The target is a DUF86 domain-containing protein from Bacteroidales.

Target sequence: MRETAKDKGRLQHILSSIERVQEFTKGMSKEELVNDTLHLHATVYNVQIVGEAVYKLTKEFKESHTETPWRMIEKMRHILVHDYYQINLDILWIVINEDLPVLEEQIKKYISDFKE

Starting nanobody, numbered sequentially along the chain: QVQLVETGGGLVQAGGSLRLSCAASGRTSSIYNMAWFRQAPGTEREFVALITNKGNTHYADSVKGRFVISRDNDKNMAYLQMNSLKSEDTAIYYCGAGVWVIGGVQVGAEDYAYWGQGTQVTVSS

Predicted starting complex, target first:
């Protein structure tokens, strides 16, 4: 199997994790999410998974798709894992509602460009 | 390809107010996130506030409740209303622009691709 063919599965994993974040936060305000520990932790976990899957994408894939800020997404995961006590909930809210939907559109396009 | 120009700085007495403006020009369709940073002598650039094109905001703890960021997407302008100014607010204020807001920790200057020249704010006692 080619190295880049494995990237399609990694992209599908990213997409699934974004969809879970959207499902877990659907219909919630920022204040509601902040005060709902179960949904907050489930959401943070899936945001971390997005970063993990991005880390695993090949260098070749990332270099050919520079529209997506791969390095910033990897940094996000590192911060969430290592600096959990300093999670900024305003920033998390923006990521969930503004950055992830844009990333989702990009990931869907990248998946559709793969040929089996 | 994006140019940012800050205006509105000046000298103000403690307890006073100032309003900073940041005008964006060029390929502004790539701007999603606008922010204000500040730098006092001998320090690193410090995050002040950001606003996304959807109007979501985030403030540094040191300015929360005193500063209000806003933007006019049609004019490609961002504004910082600074109230109850303190001597500690004395700094050069920089406008930054970028595409993404990523992370669960403090927003860093490295996350912004475009910067203005800065405008001086001096708060006297």
């Amino acid at each position: 199997m080619r190295e880049t063919a494995k990237d399609k599965g990694r992209l599908q994993h990213i997409l699934s994790s974004i969809e879970r974040v959207q499902e877990f936060t659907k219909g919630m305000s920022k204040e509601e999410l902040v005060n709902d520990t179960l949904h907050l932790h489930a959401t943070v976990y899936n945001v971390q998974i997005v970063g993990e899957a991005v880390y695993k994408l090949t260098k070749e894939f990332k270099e050919s798709h520079t529209e997506t800020p791969w390095r910033m997404i990897e940094k996000m995961r590192h911060i969430l894992v290592h600096d959990y006590y300093q999670i900024n909930l305003d920033i998390l809210w923006i990521v969930i509602n503004e950055d992830l939907p844009v990333l989702e559109e990009q990931i869907k396009k990248y998946i559709s460009d793969f040929k089996e | 390809q994006v140019q940012l120009v800050e205006t509105g700085g000046g000298l103000v007495q403690a307890g006073g107010s100032l309003r900073l403006s940041c005008a964006a020009s060029g390929r502004t369709s790539s701007i999603y996130n606008m922010a204000w940073f500040r730098q006092a002598p001998g320090t690193e650039r410090e995050f002040v506030a950001l606003i996304t094109n959807k109007g979501n905001t985030h403030y540094a703890d040191s300015v929360k409740g005193r500063f209000v960021i806003s933007r006019d997407n049609d004019k490609n302008m961002a504004y910082l209303q600074m109230n109850s100014l303190k001597s500690e607010d004395t700094a050069i204020y920089y406008c930054g622009a970028g595409v993404w807001v990523i992370g669960g920790v403090q927003v860093g200057a490295e996350d912004y691709a475009y910067w203005g020249q800065g405008t001086q704010v001096t708060v006297s006692s």

All structures and binding outcomes here are predictions from a model, and none has been measured.

## Candidate 1: Thr52Ser

The binder's Thr52, in CDR2, rests against the target's Ile94 and Glu98 and hydrogen-bonds to Glu98. What happens when it loses its methyl group?

Result: The candidate ranks higher and becomes the running best. Ser52 keeps the hydrogen bond and the Ile94 contact, and the binder's Lys54 gains a backbone hydrogen bond to Glu98. The smaller side chain may let the loop settle more comfortably.

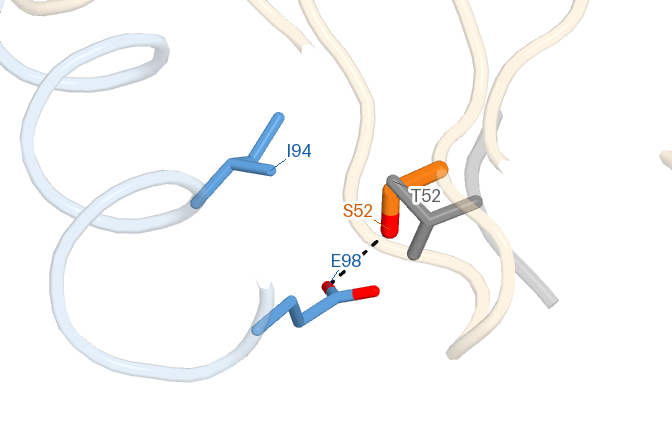
Thr52Ser beside Ile94 and Glu98, with the old side chain in gray, the new one in orange and target residues in blue. Throughout, dashed lines are the polar contacts of just the one model drawn; the description keeps to bonds found in a majority of the models.

## Candidate 2: Leu50Glu/Ser52Lys/Val105Thr

In CDR2, Leu50 touches the target's Ile91, and Ser52 meets Ile94 and Glu98. In CDR3, Val105 lies against the target's Ile79. How do two charges and a hydroxyl fare here?

Result: The combination ranks far lower, and the model cannot place the binder reliably. Polar groups facing isoleucines and crowding at position 52 are plausible causes, but cannot be separated.

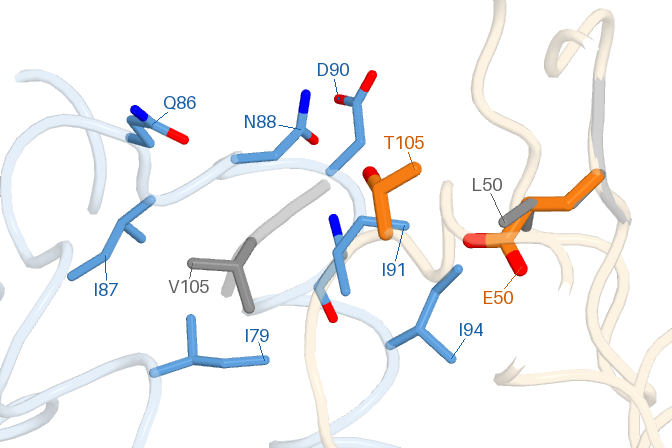
Val105Thr and Leu50Glu, laid onto the earlier design's pose, near the target's Ile79, Ile91 and Ile94.

## Candidate 3: Leu50Ile/Asn56Ser

Leu50 contacts the target's Ile91, while Asn56, also in CDR2, touches Ile94 and hydrogen-bonds to Glu98. Can close chemical relatives do the same jobs?

Result: The pair is predicted to be damaging. Ile50 only grazes Ile91, and Ser56 keeps Ile94 but loses the bond to Glu98, probably because it is too short. Either loss could matter.

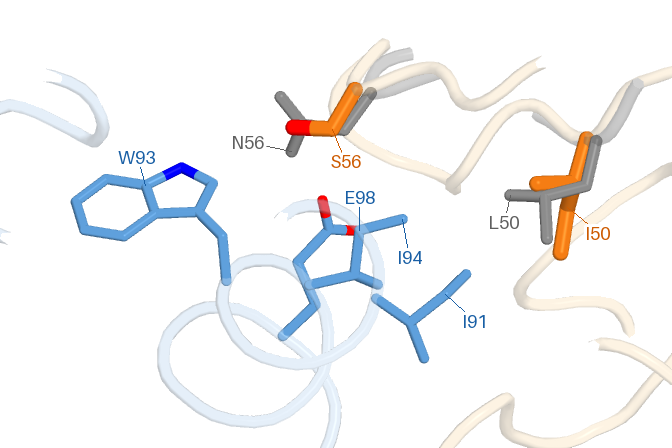
Asn56Ser and Leu50Ile with the target's Ile91, Trp93, Ile94 and Glu98.

## Candidate 4: Tyr32Arg/Ser52Gly

Tyr32, in CDR1, leans on the target's Val102, and Ser52 touches Ile94 and bonds to Glu98. What if the first becomes charged and the second loses its side chain?

Result: The ranking is about level, so the running best stands. Arg32 still reaches Val102, while Gly52 only brushes Glu98. The binder's Asn56 adds hydrogen bonds to the target's Trp93 and Glu98, which may compensate.

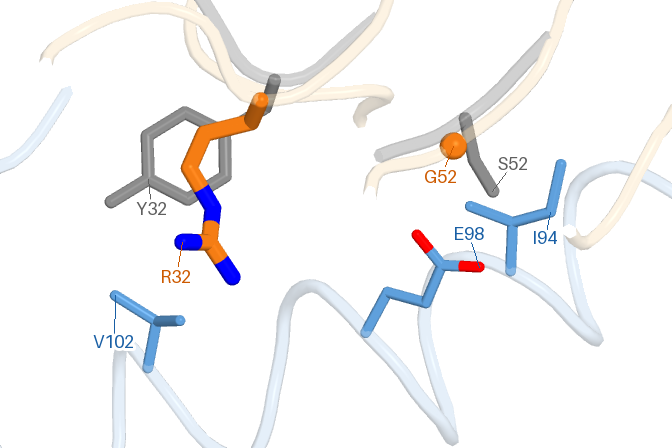
Tyr32Arg and Ser52Gly with the target's Ile94, Glu98 and Val102.

## Candidate 5: Tyr32Arg/Ile102Phe

The binder's Tyr32 contacts the target's Val102, and its Ile102, in CDR3, sits against Met72 and Met76. How does the arginine do alongside an aromatic ring at 102?

Result: These substitutions are predicted to be advantageous, and both carry forward. Arg32 retains Val102. Phe102 keeps both methionines, extends to the target's Pro69, Ile73, Val95, Asp99, Leu100 and Leu103, and makes a backbone hydrogen bond to Asp99. Filling this largely hydrophobic pocket is the likely benefit, although the arginine may contribute.

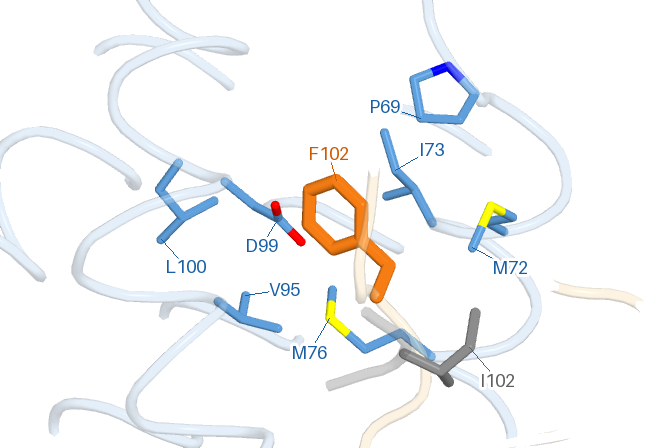
Ile102Phe among the target's Pro69, Met72, Ile73, Met76, Val95, Asp99 and Leu100.

## Candidate 6: Glu110Arg

Glu110, in CDR3, forms a salt bridge with the target's Lys75. What does reversing its charge do?

Result: The reversal is predicted to be tolerated, with no gain, and Glu110 stays. Arg110 makes no lasting contact with the target. The bridge apparently contributes little, as is common for charge pairs exposed to water.

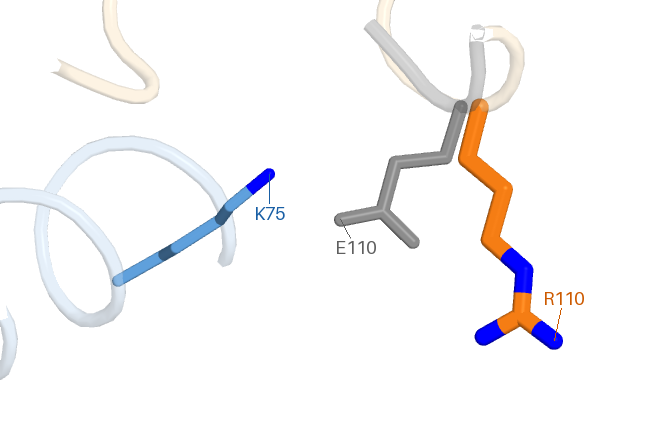
Glu110Arg and the target's Lys75.

## Candidate 7: Asn53Arg/Gly104Ala/Gln106Lys

Asn53, in CDR2, only skims the target's Glu98. In CDR3, Gly104 grazes Ile91 and Gln106 has no consistent partner. Do substitutions at such lightly engaged positions matter?

Result: The trio ranks higher and becomes the running best. Ala104 nestles against the target's Ile79 and Leu80, and its backbone hydrogen-bonds to that of Asn88, while the binder's Val101 and Val107 lose their packing with Ile91. Arg53 and Lys106 make only glancing contacts. The alanine offers the most visible explanation, but added positive charge near an acidic surface could also help.

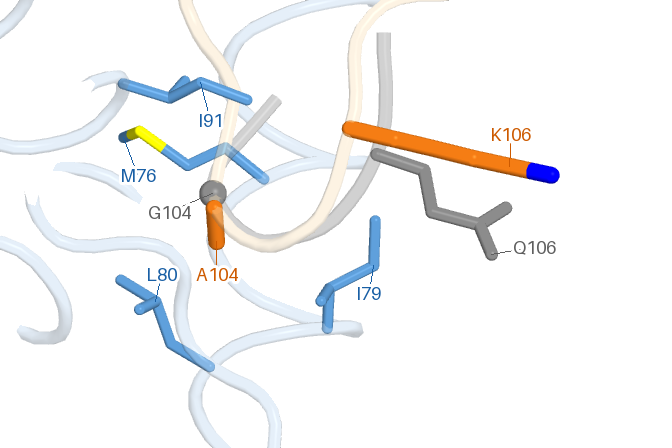
Gly104Ala and Gln106Lys with the target's Met76, Ile79, Leu80 and Ile91.

## Candidate 8: Val101Asn

Val101, in CDR3, touches the target's Ile94 and hydrogen-bonds to Asp99 through its backbone. How does a polar side chain compare?

Result: It ranks lower. Asn101 keeps both interactions and adds a side-chain hydrogen bond to Asp99, while Ala104 loses the target's Ile79, Leu80 and Asn88. The new bond may not repay the cost of stripping water from an amide, though the contacts do not settle the cause.

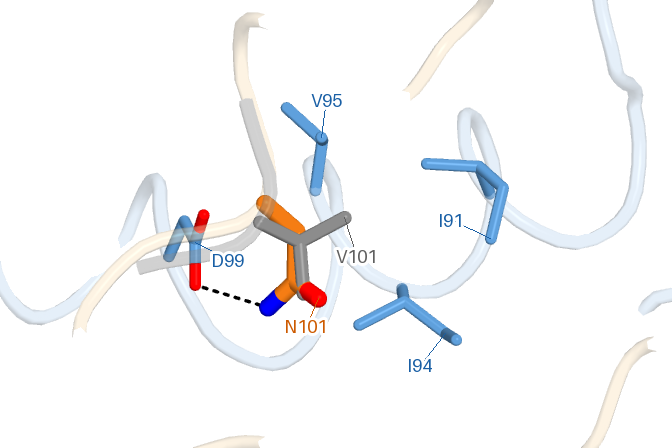
Val101Asn with the target's Ile91, Ile94, Val95 and Asp99.

## Candidate 9: Phe102Ile/Asp111Ser

Phe102 fills the target's hydrophobic pocket, and Asp111, also in CDR3, lies against Met72. What happens when both shrink?

Result: The model predicts damage. Ile102 no longer packs against the target's Pro69, Met72, Leu100 or Leu103, and Ser111 hardly reaches Met72. An underfilled pocket is a likely cause, although the loss of the aspartate may share the blame.

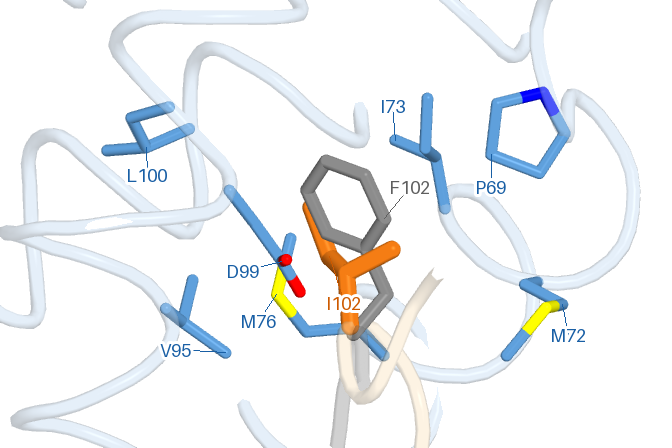
Phe102Ile among the target's Pro69, Met72, Ile73, Met76, Val95, Asp99 and Leu100.

## Candidate 10: Val105Phe/Val107Ile

In CDR3, Val105 contacts the target's Ile79 and Gln86, and Val107 brushes Ile91. What do larger hydrophobic side chains do here?

Result: The ranking hardly moves, and neither is kept. Phe105 spreads across the target's Met76, Ile79, Leu80, Ile87, Ile91, Leu92 and Val95, and Ile107 settles against Ile91. However, Ala104 gives up Ile79 and Leu80, and the binder's His58 loses Ile91, so gains and losses may cancel.

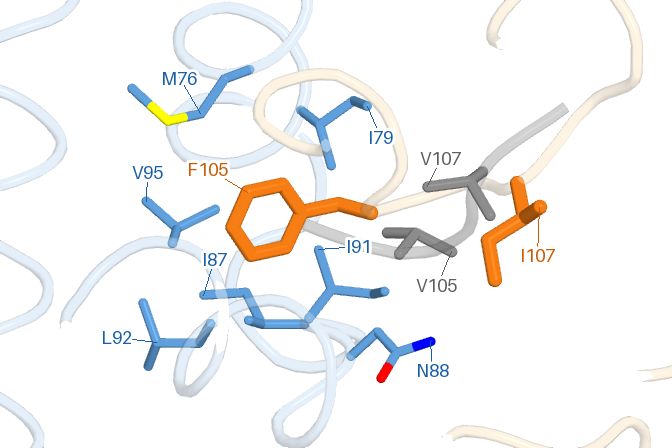
Val105Phe and Val107Ile with the target's Met76, Ile79, Ile87, Ile91, Leu92 and Val95.

## Candidate 11: Asn33Ala/Val101Asn/Val105Phe

Asn33, in CDR1, has no stable contact with the target. Val101 meets the target's Ile94 and Asp99, and Val105 meets Ile79 and Gln86. How do these three substitutions combine?

Result: They are predicted to be tolerated, leaving the running best unchanged. Ala33 stays out of the interface, Asn101 again bonds to Asp99, and Phe105 covers the hydrophobic patch around Ile79. The binder's Lys106 also gains a salt bridge with the target's Asp83. Something here appears to offset the cost of Asn101.

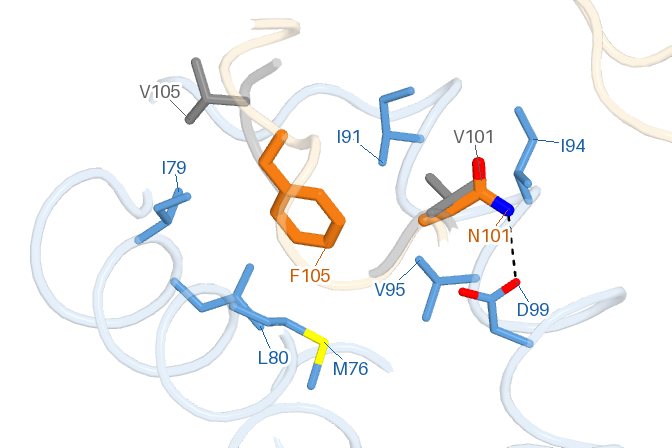
Val105Phe and Val101Asn with the target's Met76, Ile79, Leu80, Ile91, Ile94 and Asp99.

## Candidate 12: Phe102Asn

The ring of Phe102 is surrounded by target residues including Met72, Ile73, Met76 and Leu100. Can a small amide take its place?

Result: This candidate ranks lower. Asn102 loses the pocket contacts and only skims the target's Lys75 and Ile91. The binder's Trp100 picks up Ile73 and Met76 but lets go of Val102 and Gln106. As a lone substitution, this is direct support for a hydrophobic side chain at 102.

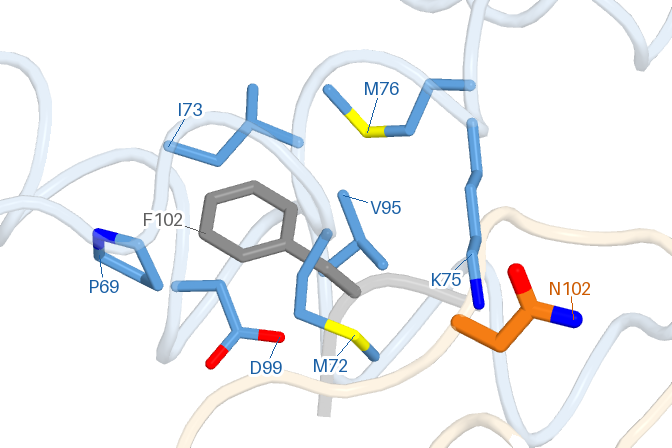
Phe102Asn with the target's Pro69, Met72, Ile73, Lys75, Met76 and Val95.

## Candidate 13: Val101Asn/Val105Phe

Val101 sits by the target's Ile94 and Asp99, and Val105 by Ile79 and Gln86. What does this pair do with Asn33 left in place?

Result: It ranks roughly even with the running best and is not adopted. Asn101 bonds to Asp99, Phe105 covers its broad patch, and the Lys106 bridge to the target's Asp83 reappears. Asn33Ala therefore seems unimportant, and Phe105 appears to be what makes Asn101 tolerable.

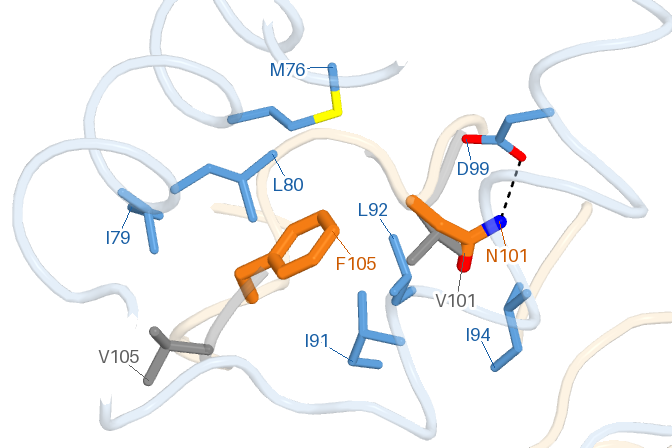
Val105Phe and Val101Asn with the target's Met76, Ile79, Leu80, Leu92, Ile94 and Asp99.

## Candidate 14: Arg32Leu/Phe102Gln/Ala104Thr

In the running best, Arg32 touches the target's Val102 and forms a salt bridge with Asp99. Phe102 occupies the pocket, and Ala104 meets Ile79, Leu80 and Asn88. What follows from exchanging nonpolar and polar character at these sites?

Result: The set is predicted to be damaging. Leu32 has no persistent target contact, and Gln102 and Thr104 make only faint ones. The glutamine echoes the trouble with Asn102, but any of these losses could contribute.

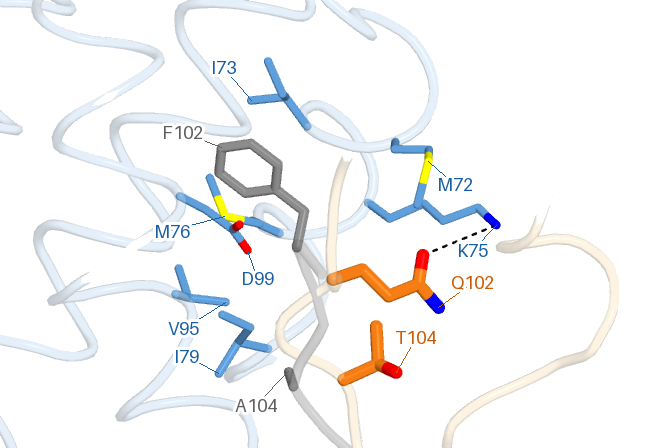
Phe102Gln and Ala104Thr with the target's Met72, Ile73, Met76, Ile79 and Val95.

## Candidate 15: Glu110Lys/Asp111Phe

Glu110 pairs with the target's Lys75, and Asp111 rests against Met72. How does CDR3 fare with a lysine and a ring in place of these acids?

Result: It ranks far lower. Lys110 puts a positive charge close to Lys75, while Phe111 still touches Met72. Since Arg110 is tolerated, losing the salt bridge is unlikely to be the whole explanation. Repulsion from this lysine, the replacement of Asp111, or both may be responsible.

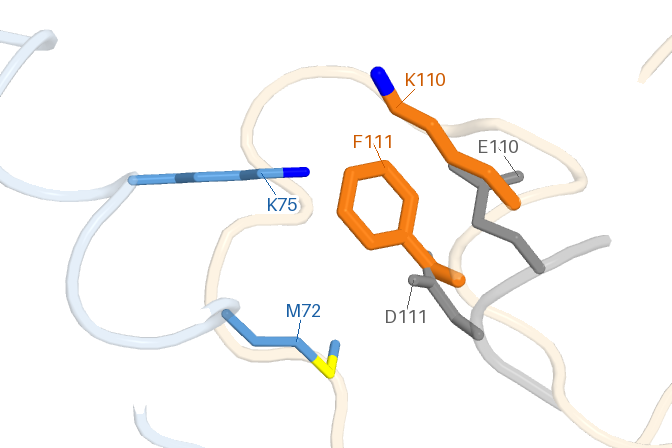
Asp111Phe and Glu110Lys with the target's Met72 and Lys75.

## Candidate 16: Ser52Arg

Ser52 touches the target's Ile94 and hydrogen-bonds to Glu98. What does a long, positive side chain do beside that acid?

Result: The substitution is predicted to be severely damaging, and no dependable binding arrangement emerges. There is probably too little room for arginine, whatever its charge. That reading also fits the results with Lys52, Gly52 and the original threonine.

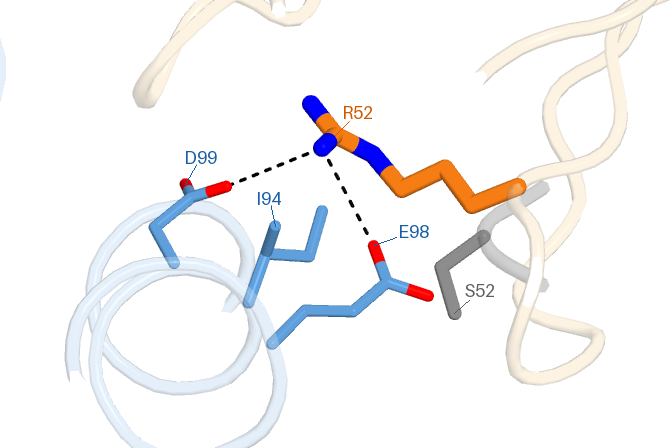
Ser52Arg with the target's Ile94, Glu98 and Asp99.

## Candidate 17: His58Tyr

His58, in CDR2, hydrogen-bonds to the target's Asn88 and Asp90 and lies against both, as well as Ile91. Can another polar ring stand in?

Result: Tyrosine ranks lower. It preserves the packing and the bond to Asn88 but loses the bond to Asp90. Histidine's compact ring, with its two nitrogens, seems better suited to serving both partners.

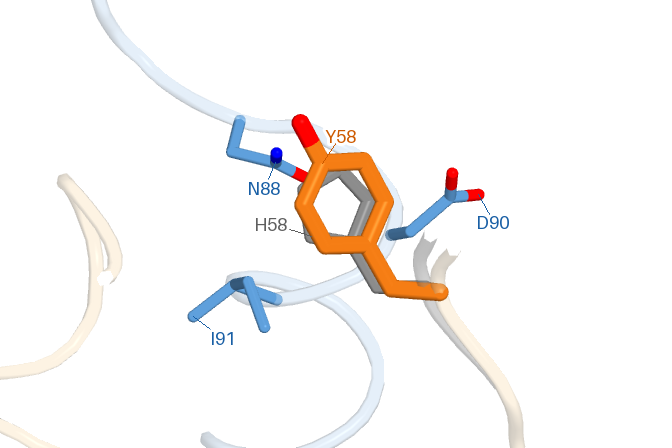
His58Tyr with the target's Asn88, Asp90 and Ile91.

## Candidate 18: Val105Phe

Val105 contacts the target's Ile79 and Gln86. What does phenylalanine do here on its own?

Result: The predicted effect is neutral, and Val105 stays. Phe105 reaches the target's Met76, Ile79, Ile87, Ile91, Leu92 and Val95, but Ala104 loses Ile79, Leu80 and its backbone bond to Asn88. The loop seems to trade one set of contacts for another.

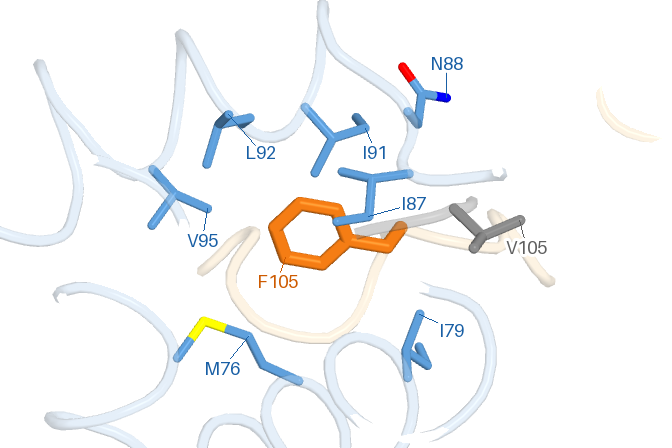
Val105Phe with the target's Met76, Ile79, Ile87, Ile91, Leu92 and Val95.

## The overall best

Candidate 7 is the best design, carrying Tyr32Arg/Thr52Ser/Asn53Arg/Ile102Phe/Gly104Ala/Gln106Lys. It ranks far above the starting nanobody, and its interface is predicted with confidence.

Its sequence: QVQLVETGGGLVQAGGSLRLSCAASGRTSSIRNMAWFRQAPGTEREFVALISRKGNTHYADSVKGRFVISRDNDKNMAYLQMNSLKSEDTAIYYCGAGVWVFGAVKVGAEDYAYWGQGTQVTVSS

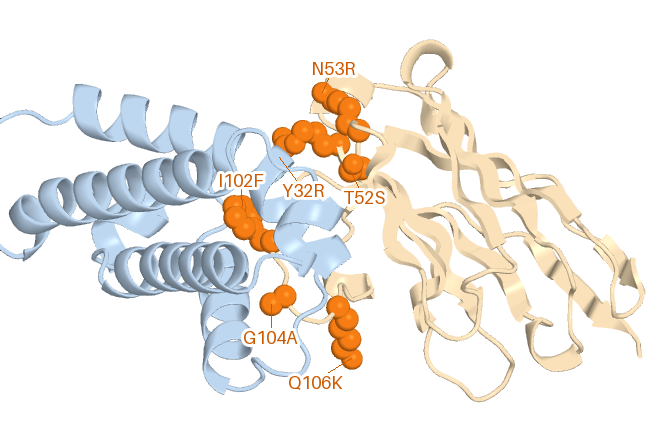
The final complex, with the target in pale blue, the binder in pale orange and side chains that differ from the start as orange spheres.

## What this target wants

The predictions favor a large hydrophobic side chain at binder position 102, with phenylalanine filling the pocket lined by the target's Met72, Ile73, Met76 and Leu100. Beside it, Trp100 makes broad contact, though it is never varied, and valine is preferred to asparagine at 101 unless Phe105 is present. Position 105 accepts valine or phenylalanine. Arg32, Arg53, Ala104 and Lys106 belong to advantageous combinations, but their separate contributions are unknown.

In CDR2, the model favors a small residue at 52, ideally serine, and histidine at 58 to bond with the target's Asn88 and Asp90. Leu50 and Asn56, which meet the target's Ile91 and Glu98 respectively, are best kept.

The predictions argue against long side chains at 52, polar ones at 102, and replacing Glu110 and Asp111 together with lysine and phenylalanine. Extra contacts alone do not ensure a higher rank, especially when neighboring residues give up their own.